# An antibody Fv against Stakelama FlgN

The target is the FlgN protein from Stakelama: MAAELLDLMQAMARITEQETELLYEHAPRAEIEEVVRDKIRLAAALDAQLARMERENPKWRAEIDPELRVELAEAAERMANSAKANGIALERKIAFAEDLILAIEQDTRRRRGSTSASYGAGGMMQRADLPSPIAINTQL

The starting Fv, with VH and VL each numbered sequentially: VH: QVQLQESGPGLVEPSGTLSLTCAVSGGSLSSVYWWTWVRQTPGTGLEWIGEINSRGSTNYNPSLKSRVTISVDKSKNQFSLKLSSVIAADTAAYYCARWRDPSRSGLYWGQGTLVTVSS VL: DIQMTQSPSSLSASVGDRVSITCRASQNISLYLNWYQQKPGKAPKLLINAFNLQASGVPSRVSGSGSGTDFTLTISSLQSEDFATYYCQQAYNSPLTFGQGTKVEIK

The two are predicted to dock like this:
């Protein structure tokens, strides 16, 4: 469950990086549109995976293996950085990554008893007002 | 819209070199894609041969690595396969294909070409 | 190398039947499995991408499921154009490897 989430997040980051590379290379519009369609499908799969995990085990964030928790946080940061580099729907993509990082950090602190100083998650951002990943990819 | 078309000799003598070219139309040899060769026989089924990106980086099937060279010619929008020291077991339909790694998107295939290694 | 084992090797079915084809990987490949359809004399055609995502133009009756080592391609109501050979392919590690195929024949 969490391992599949990691793979989806990494795929989202990588496909966003590929879109940026195609833009940099001045690739034909049809090729860029193909990548954007795949991003929309991946975003839908990511949203569906999160919804499934929440339904099947609402405590999934608390039960993540510590090493996988670090990988999830890194994947969320990579998604945010790739969105910034891409310049597409940055606020929505950044807010999604920050929500996941914050949720993981809150679960980590509760398990370890640590205070909130561990990460300011890049010193970001209002999350509450941002749309789903599916809506973000549709705007692209 | 992107189309892949294999070309090359359909008959190769044993111990010779199988040489195929894949022409890419309706798109470019972008660095985000892996340009791929796959072959198919009734005996071994589908077998991935190897791949190349536009920067010239290659990955080859270890079972064929000593005999395989894949290359790219950006000026002609083509990539190619050379398989040396061929034997009868190399008789197959050869396909070129394209894929993008991060989404793990599947292969988009050319039309295929039959190559026979005659003895 | 990751070995991919498909079952059954062949099956007979009628139009309207529900058909399932399984694919087993020799190790965990997460969600990195593709499905292809191949008709005689034609190149394989992508049906299901990694993450069980339908390829463009693939009808909703064709779906993929599973993760890890066990995967299933399902055709919920078989149509005349679905009689073909189906292949799974792992995209987790090099070399990319394929299942041996499952031939779906008209009964």
């Amino acid at each position: 469950m969490a391992a599949e989430l990691l793979d989806l997040m990494q795929a989202m980051a990588r496909i966003t990086e590929q879109e940026t590379e195609l833009l940099y290379e001045h690739a034909p519009r049809a090729e860029i549109e193909e990548v954007v369609r795949d991003k929309i499908r991946l975003a839908a799969a990511l949203d569906a995976q999160l919804a499934r995990m929440e339904r099947e085990n609402p405590k999934w964030r608390a039960e993540i293996d510590p090493e996988l928790r670090v990988e999830l946080a890194e994947a969320a940061e990579r998604m945010a950085n790739s969105a910034k580099a891409n310049g597409i729907a940055l606020e929505r993509k950044i807010a999604f990554a920050e929500d996941l990082i914050l949720a993981i950090e809150q679960d980590t602190r509760r398990r370890r008893g640590s205070t909130s100083a561990s990460y300011g998650a890049g010193g970001m951002m209002q999350r509450a007002d941002l749309p789903s990943p599916i809506a973000i990819n549709t705007q692209l | 819209q992107v189309q892949l078309q294999e070309s090359g000799p359909g008959l190769v003598e044993p111990s010779g070199t199988l040489s195929l070219t894949c022409a890419v139309s309706g798109g470019s040899l972008s660095s985000v894609y892996w340009w791929t060769w796959v072959r198919q026989t009734p005996g071994t089924g589908l077998e991935w041969i190897g791949e190349i990106n536009s920067r010239g980086s290659t990955n080859y099937n270890p079972s064929l690595k000593s005999r395989v060279t894949i290359s790219v010619d950006k000026s002609k929008n083509q990539f190619s396969l050379k398989l040396s020291s061929v034997i009868a077991a190399d008789t197959a339909a050869y396909y070129c294909a394209r894929w993008r790694d991060p989404s793990r998107s599947g292969l988009y295939w050319g039309q295929g070409t039959l190559v026979t290694v005659s003895s | 190398d990751i070995q991919m084992t498909q079952s059954p090797s062949s099956l007979s079915a009628s139009v309207g039947d529900r058909v399932s084809i399984t694919c087993r990987a020799s190790q965990n490949i997460s969600l990195y499995l593709n499905w292809y359809q191949q008709k005689p004399g034609k190149a394989p055609k992508l049906l299901i991408n990694a993450f069980n995502l339908q390829a463009s133009g693939v009808p909703s009756r064709v779906s993929g499921s599973g993760s890890g080592t066990d995967f299933t391609l399902t055709i919920s109501s078989l149509q005349s154009e679905d009689f073909a050979t189906y292949y799974c392919q792992q995209a987790y590690n090099s070399p990319l490897t394929f299942g041996q195929g499952t031939k779906v024949e008209i009964k």

All structures and outcomes described here come from prediction, and none from experiment.

## CDR-H3 and CDR-L1

The first mutant combines VH Pro102Gln and Ser103Phe in CDR-H3 with VL Tyr32Arg in CDR-L1, for a large predicted gain. VL Tyr32 lies against target Asp7 and hydrogen-bonds to it, whereas arginine forms a salt bridge with that carboxylate. VH Ser103 only skims target Ala11, Ile15 and Leu42, while phenylalanine settles onto Ala11. VH Gln102 grazes target Arg14 and Gln18, where the proline has no stable contact, and VH Ser31 loses its hydrogen bond to target Glu21. The new charge pair is a plausible source of the gain, though this mutant cannot separate the changes. All three carry forward in the parent, the best design so far.

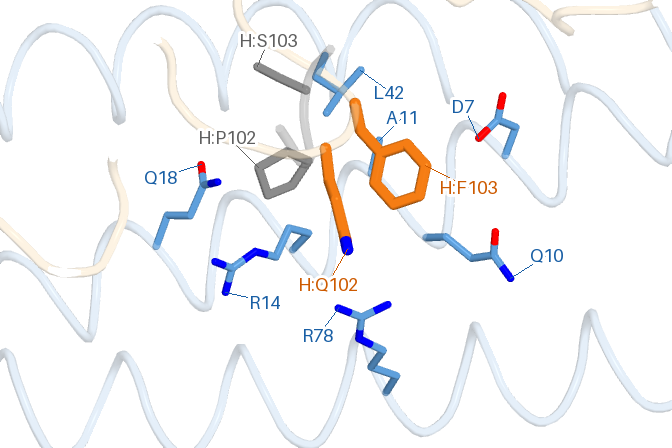
VH Ser103Phe and Pro102Gln near target Ala11, Arg14, Gln18 and Leu42, with old side chains in gray, new ones in orange and target residues in blue. In every panel, a dashed line is a polar contact in that particular model; some don't hold up in repeat predictions, and the text doesn't count them.

With VH Phe103Leu and VL Arg32Lys together, predicted affinity decreases. Leucine does not keep the ring's contact with target Ala11. Lysine still touches target Asp7 but forms no salt bridge, so a positive charge alone may be insufficient without arginine's reach and broad guanidinium group. Either change could be responsible, and neither is kept.

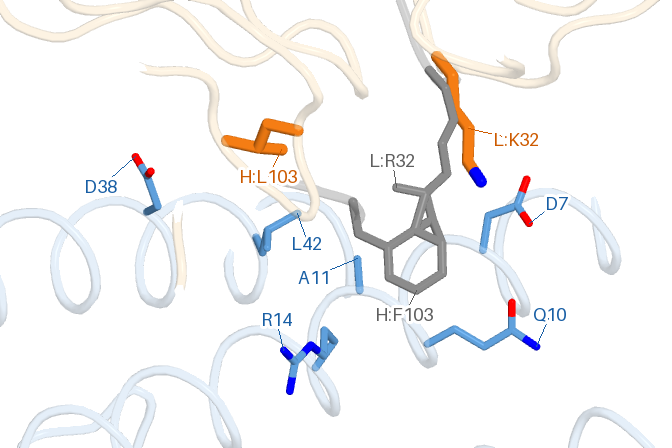
VH Phe103Leu and VL Arg32Lys, with target Asp7, Ala11, Arg14 and Leu42.

VH Phe103Ser on its own leaves predicted affinity essentially unchanged. The contact with target Ala11 gives way to packing on Ile15 and a hydrogen bond to Gln18. An aromatic ring is evidently dispensable here, which points toward VL position 32 as the likelier cause of the preceding loss. The parent retains Phe103.

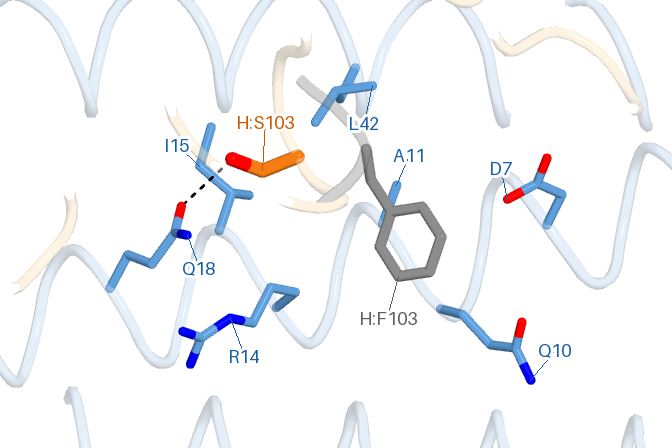
VH Phe103Ser beside target Ala11, Ile15 and Gln18.

The single change VL Arg32Trp is computed to be strongly unfavorable. The salt bridge to target Asp7 disappears, and the bulky, neutral indole hardly reaches that residue. Elsewhere, VH Arg55 pairs with target Glu21 and VH Phe103 meets target Asp38, but these additions do not appear to compensate. Arg32 stays.

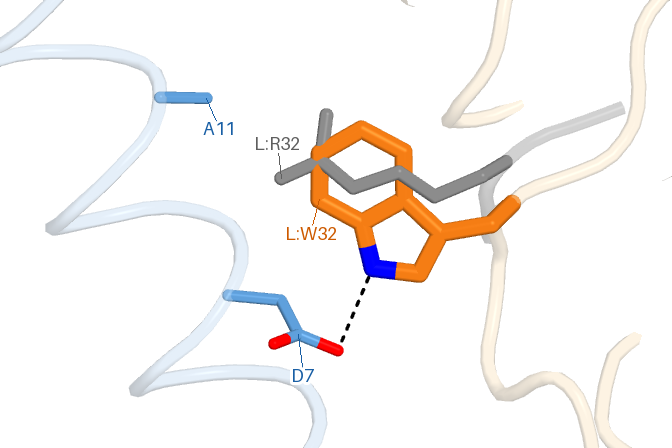
VL Arg32Trp with target Asp7 and Ala11.

## Charged residues in VH and VL

Pairing VH Arg98Glu with VH Arg104Ala, both in CDR-H3, brings a large predicted loss. In the parent, Arg98 forms a salt bridge with target Glu34 and Arg104 rests on target Ile15. The mutant cannot be docked with confidence, so its contacts are unknown. A glutamate facing Glu34 would be expected to repel it, and alanine offers much less surface to Ile15, but their shares of the loss are unresolved. Both arginines remain.

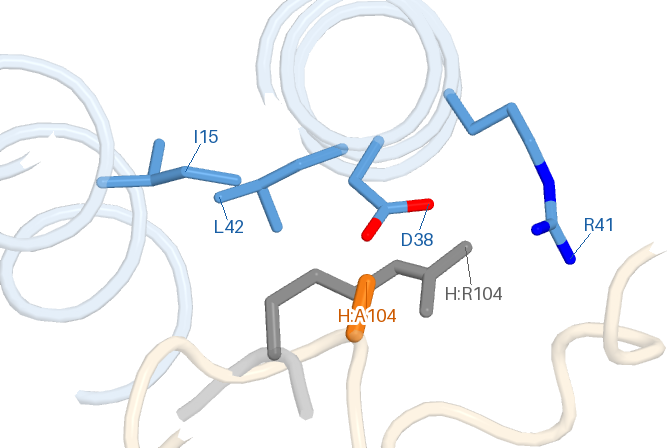
VH Arg104Ala with target Ile15, Asp38, Arg41 and Leu42.

The calculation disfavors VL Arg32Asn. Short and uncharged, asparagine makes no lasting contact with the target in place of the salt bridge to Asp7. Among the side chains tried here, only arginine forms that bridge, which probably explains why the alternatives fall short. The parent is unchanged.

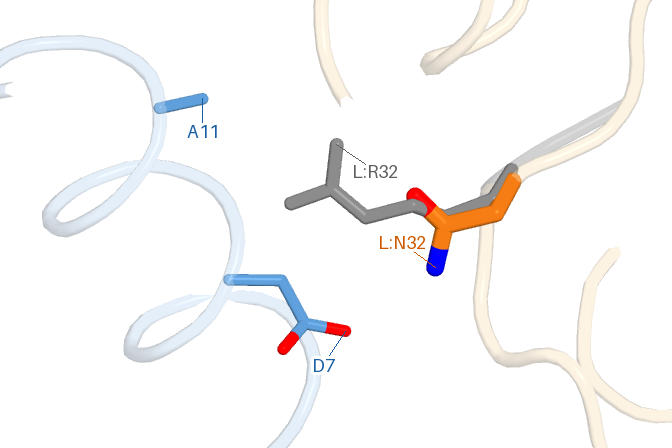
VL Arg32Asn near target Asp7 and Ala11.

At the neighboring CDR-L1 position, VL Leu31Lys makes the modelled interface deteriorate. Lysine preserves the leucine's packing on target Glu4 and adds a salt bridge to it, while VH Arg98 gains one to target Glu31. However, the lysine also brings its positive charge close to target Arg52. That repulsion, perhaps with the cost of desolvating the amine, may outweigh the new pairing. Leu31 is kept.

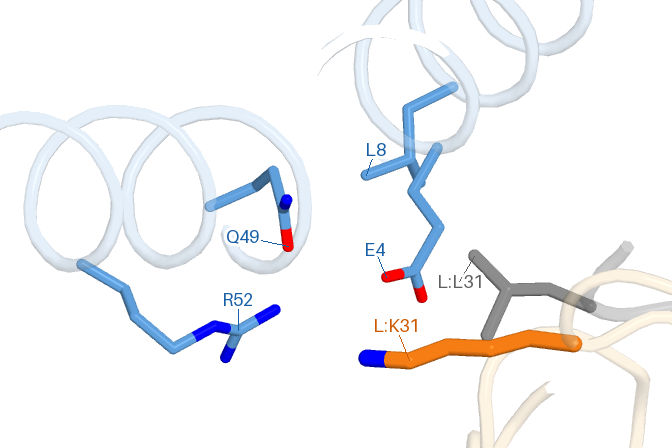
VL Leu31Lys among target Glu4, Leu8, Gln49 and Arg52.

## CDR-H1, CDR-H3 and CDR-L2

Predicted affinity decreases sharply for VH Gly27Val, in CDR-H1, combined with VH Phe103Pro. The Fv adopts a different pose. Valine lacks even the glycine's faint contact with target Glu31, and Pro103 lies on target Ile15 and Leu42 instead of Ala11. Both changes restrict backbone freedom and could reshape their loops, although neither is tested alone. The mutant is set aside.

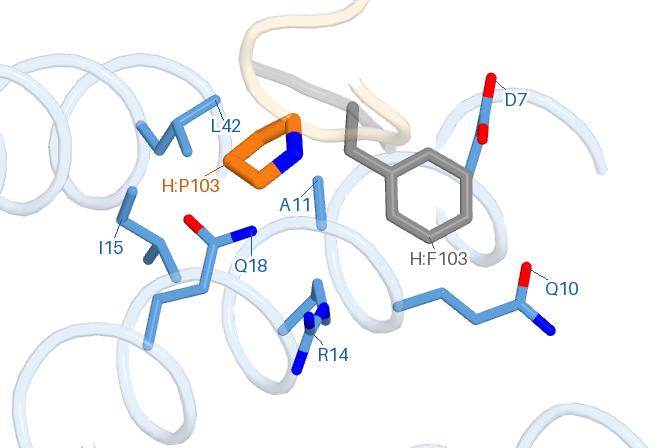
VH Phe103Pro with target Ala11, Arg14, Ile15, Gln18 and Leu42.

For VH Trp99Val with VL Ser56Asp, the modelled interface improves. In CDR-L2, Ser56 merely brushes target Arg41, whereas aspartate lies against Arg37 and forms salt bridges with both Arg37 and Arg41. This basic patch seems to suit a carboxylate despite the like charge of nearby target Asp38. VH Asp101 meanwhile loses a hydrogen bond to target Gln18. Neither residue at VH position 99 holds a stable target contact, so the aspartate offers the more direct explanation, but an indirect effect of valine on CDR-H3 remains possible. Both changes enter the parent.

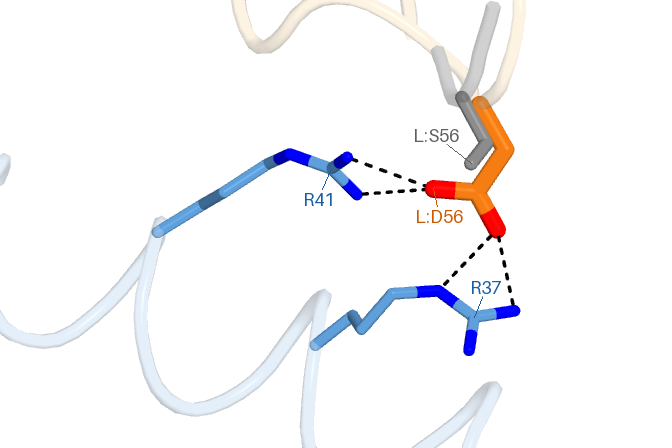
VL Ser56Asp with target Arg37 and Arg41.

The combination of VH Ser31Gln, VH Arg98Gln and VL Gln54Leu gives a predicted loss. VH Gln31 hydrogen-bonds to target Glu25 just as serine does, and VL position 54 stays marginal to target Arg41. The clearest difference is that neutral VH Gln98 gives up the salt bridge to target Glu34, making it the leading suspect.

Packing also rearranges. VH Phe103 gains target Leu42 and VL Arg32 lies closer against target Asp7, while VH Val32, VH Arg100 and VL Asp56 lose their packing on target Gln18, Val35 and Arg37, respectively. None of the changes is retained.

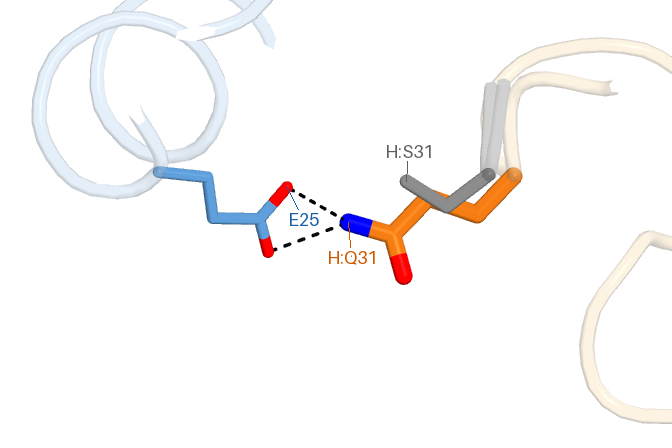
VH Ser31Gln at target Glu25, with the old binder superimposed on the new pose.

A mutant carrying VH Ser31Thr, Tyr33Trp and Asp101Asn is computed to be unfavorable. Thr31 exchanges the serine's hydrogen bond to target Glu25 for one to Glu31 and rests on Leu22, Glu25 and Ala27. Trp33 keeps the tyrosine's interactions with target Glu31 and extends onto Leu22 and Val35. Asn101 replaces a salt bridge to target Arg14 with a hydrogen bond to Asp38.

The pose shifts, adding backbone hydrogen bonds from VH Val32 to target Glu25 and from VH Gln102 to target Gln18. It also breaks the VH Ser30 bond to target Glu25, places VH Arg100 near the like-charged target Arg41, and removes the packing of VH Arg100 on target Val35 and VL Asp56 on target Arg37. The extra CDR-H1 packing seems not to repay the disturbed charge pairing, and the parent stands.

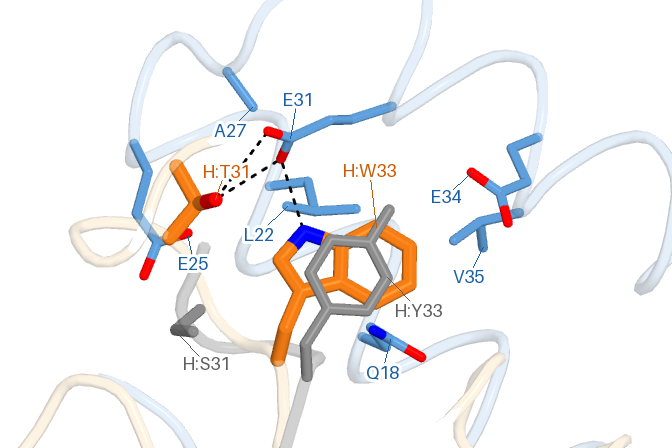
VH Tyr33Trp and Ser31Thr near target Leu22, Glu25, Glu31 and Val35, with the old binder superimposed on the new pose.

## CDR-H3 and the flanking VL contacts

VH Gln102Pro, which restores the starting residue, is favored by the calculation. In this parent the glutamine has no persistent target contact, whereas proline sits against Ala11, Arg14 and Ile15. VH Phe103 gains target Leu42, VH Leu107 gains target Glu34 and VH Ser28 hydrogen-bonds to target Glu31, although VL Leu31 leaves target Leu8.

The compact ring may both fit the helix surface and steady the loop. Proline makes no such contacts in the starting design, so its fit appears to depend on the surrounding changes. This mutant becomes the parent. Together with the neutral result for VH Phe103Ser, it also suggests that VL Arg32 drives the first mutant's predicted gain.

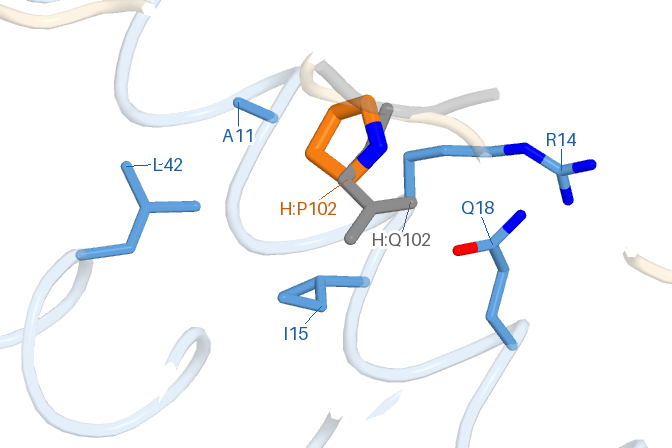
VH Gln102Pro with target Ala11, Arg14, Ile15, Gln18 and Leu42.

Under VH Arg100Leu and VL Ser30Gly, the modelled interface deteriorates markedly. Arg100 lays its chain along target Gln18 and Val35 and forms salt bridges with Glu34 and Asp38. Leucine keeps the Val35 contact and has a backbone hydrogen bond to Gln18, but cannot pair with the acids. VL Gly30 lacks the hydroxyl that bonds to target Asp7, although the backbone of VL Leu31 now bonds there. VL Asp56 also loses its packing on target Arg37. The missing salt bridges are the likelier cause, and the parent keeps both of its residues.

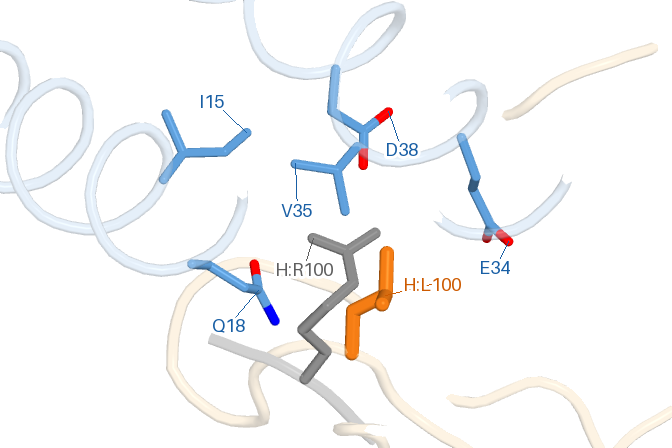
VH Arg100Leu with target Gln18, Glu34, Val35 and Asp38.

Combining VH Arg100Leu, VH Pro102Leu and VL Asp56Ser produces a large predicted loss. Leu100 is left with a backbone hydrogen bond to target Gln18, Leu102 abandons the proline's site on target Ala11, Arg14 and Ile15, and Ser56 only grazes target Arg37, with no salt bridges. VL Leu31 regains target Leu8, while VH Leu107 leaves target Glu34. Each change removes interactions, so the loss cannot be assigned to one, and none is adopted.

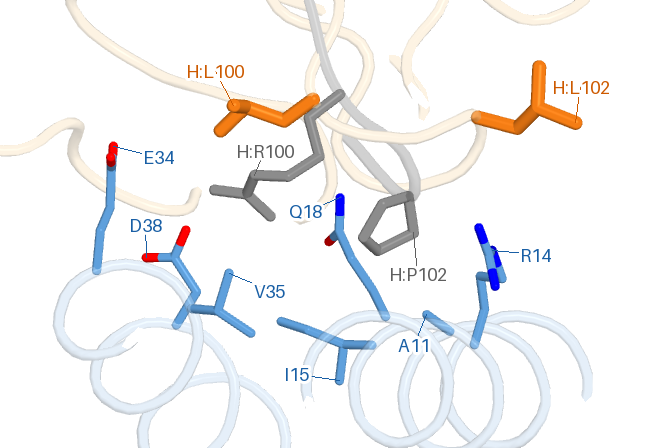
VH Arg100Leu and Pro102Leu with target Ala11, Arg14, Ile15, Gln18, Glu34 and Asp38.

## The complex and the target's preferences

The best design overall is the parent obtained with VH Gln102Pro. It differs from the start by VH Trp99Val, VH Ser103Phe, VL Tyr32Arg and VL Ser56Asp, with a large predicted gain and a confidently modelled interface.

Its sequence is: VH: QVQLQESGPGLVEPSGTLSLTCAVSGGSLSSVYWWTWVRQTPGTGLEWIGEINSRGSTNYNPSLKSRVTISVDKSKNQFSLKLSSVIAADTAAYYCARVRDPFRSGLYWGQGTLVTVSS VL: DIQMTQSPSSLSASVGDRVSITCRASQNISLRLNWYQQKPGKAPKLLINAFNLQADGVPSRVSGSGSGTDFTLTISSLQSEDFATYYCQQAYNSPLTFGQGTKVEIK

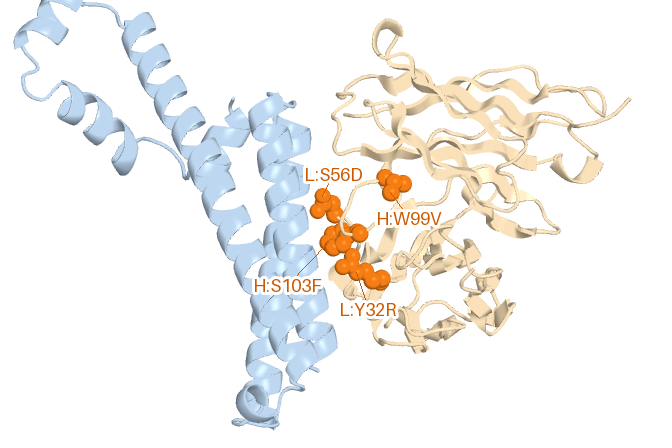
The whole final complex, with the target in pale blue, the binder in pale orange and side chains that differ from the start as orange spheres.

The predictions favor charges matched to each patch of the FlgN helices. Arginine at VL position 32, facing target Asp7, has the most direct support. Mutants with several changes also argue for VH Arg98 and Arg100 against target Glu34 and Asp38, VL Asp56 against target Arg37 and Arg41, and VH Asp101 against target Arg14.

Between these charges, the modelled interface favors compact VH Pro102 on target Ala11 and Ile15, while VH position 103 accepts either phenylalanine or serine. Nonpolar VL Phe51 and Leu53 cover the region around target Leu42, and VH Val32 rests on target Leu22, though these are never varied. Hydroxyl-bearing residues in CDR-H1 supply hydrogen bonds to target Glu25 and Glu31.

The calculations disfavor replacing VL Arg32 with tryptophan or asparagine, and placing lysine at VL position 31, near target Arg52. Combinations that neutralize or reverse the CDR-H3 charges, or that displace the pose, also lower predicted affinity, even when they add contacts elsewhere.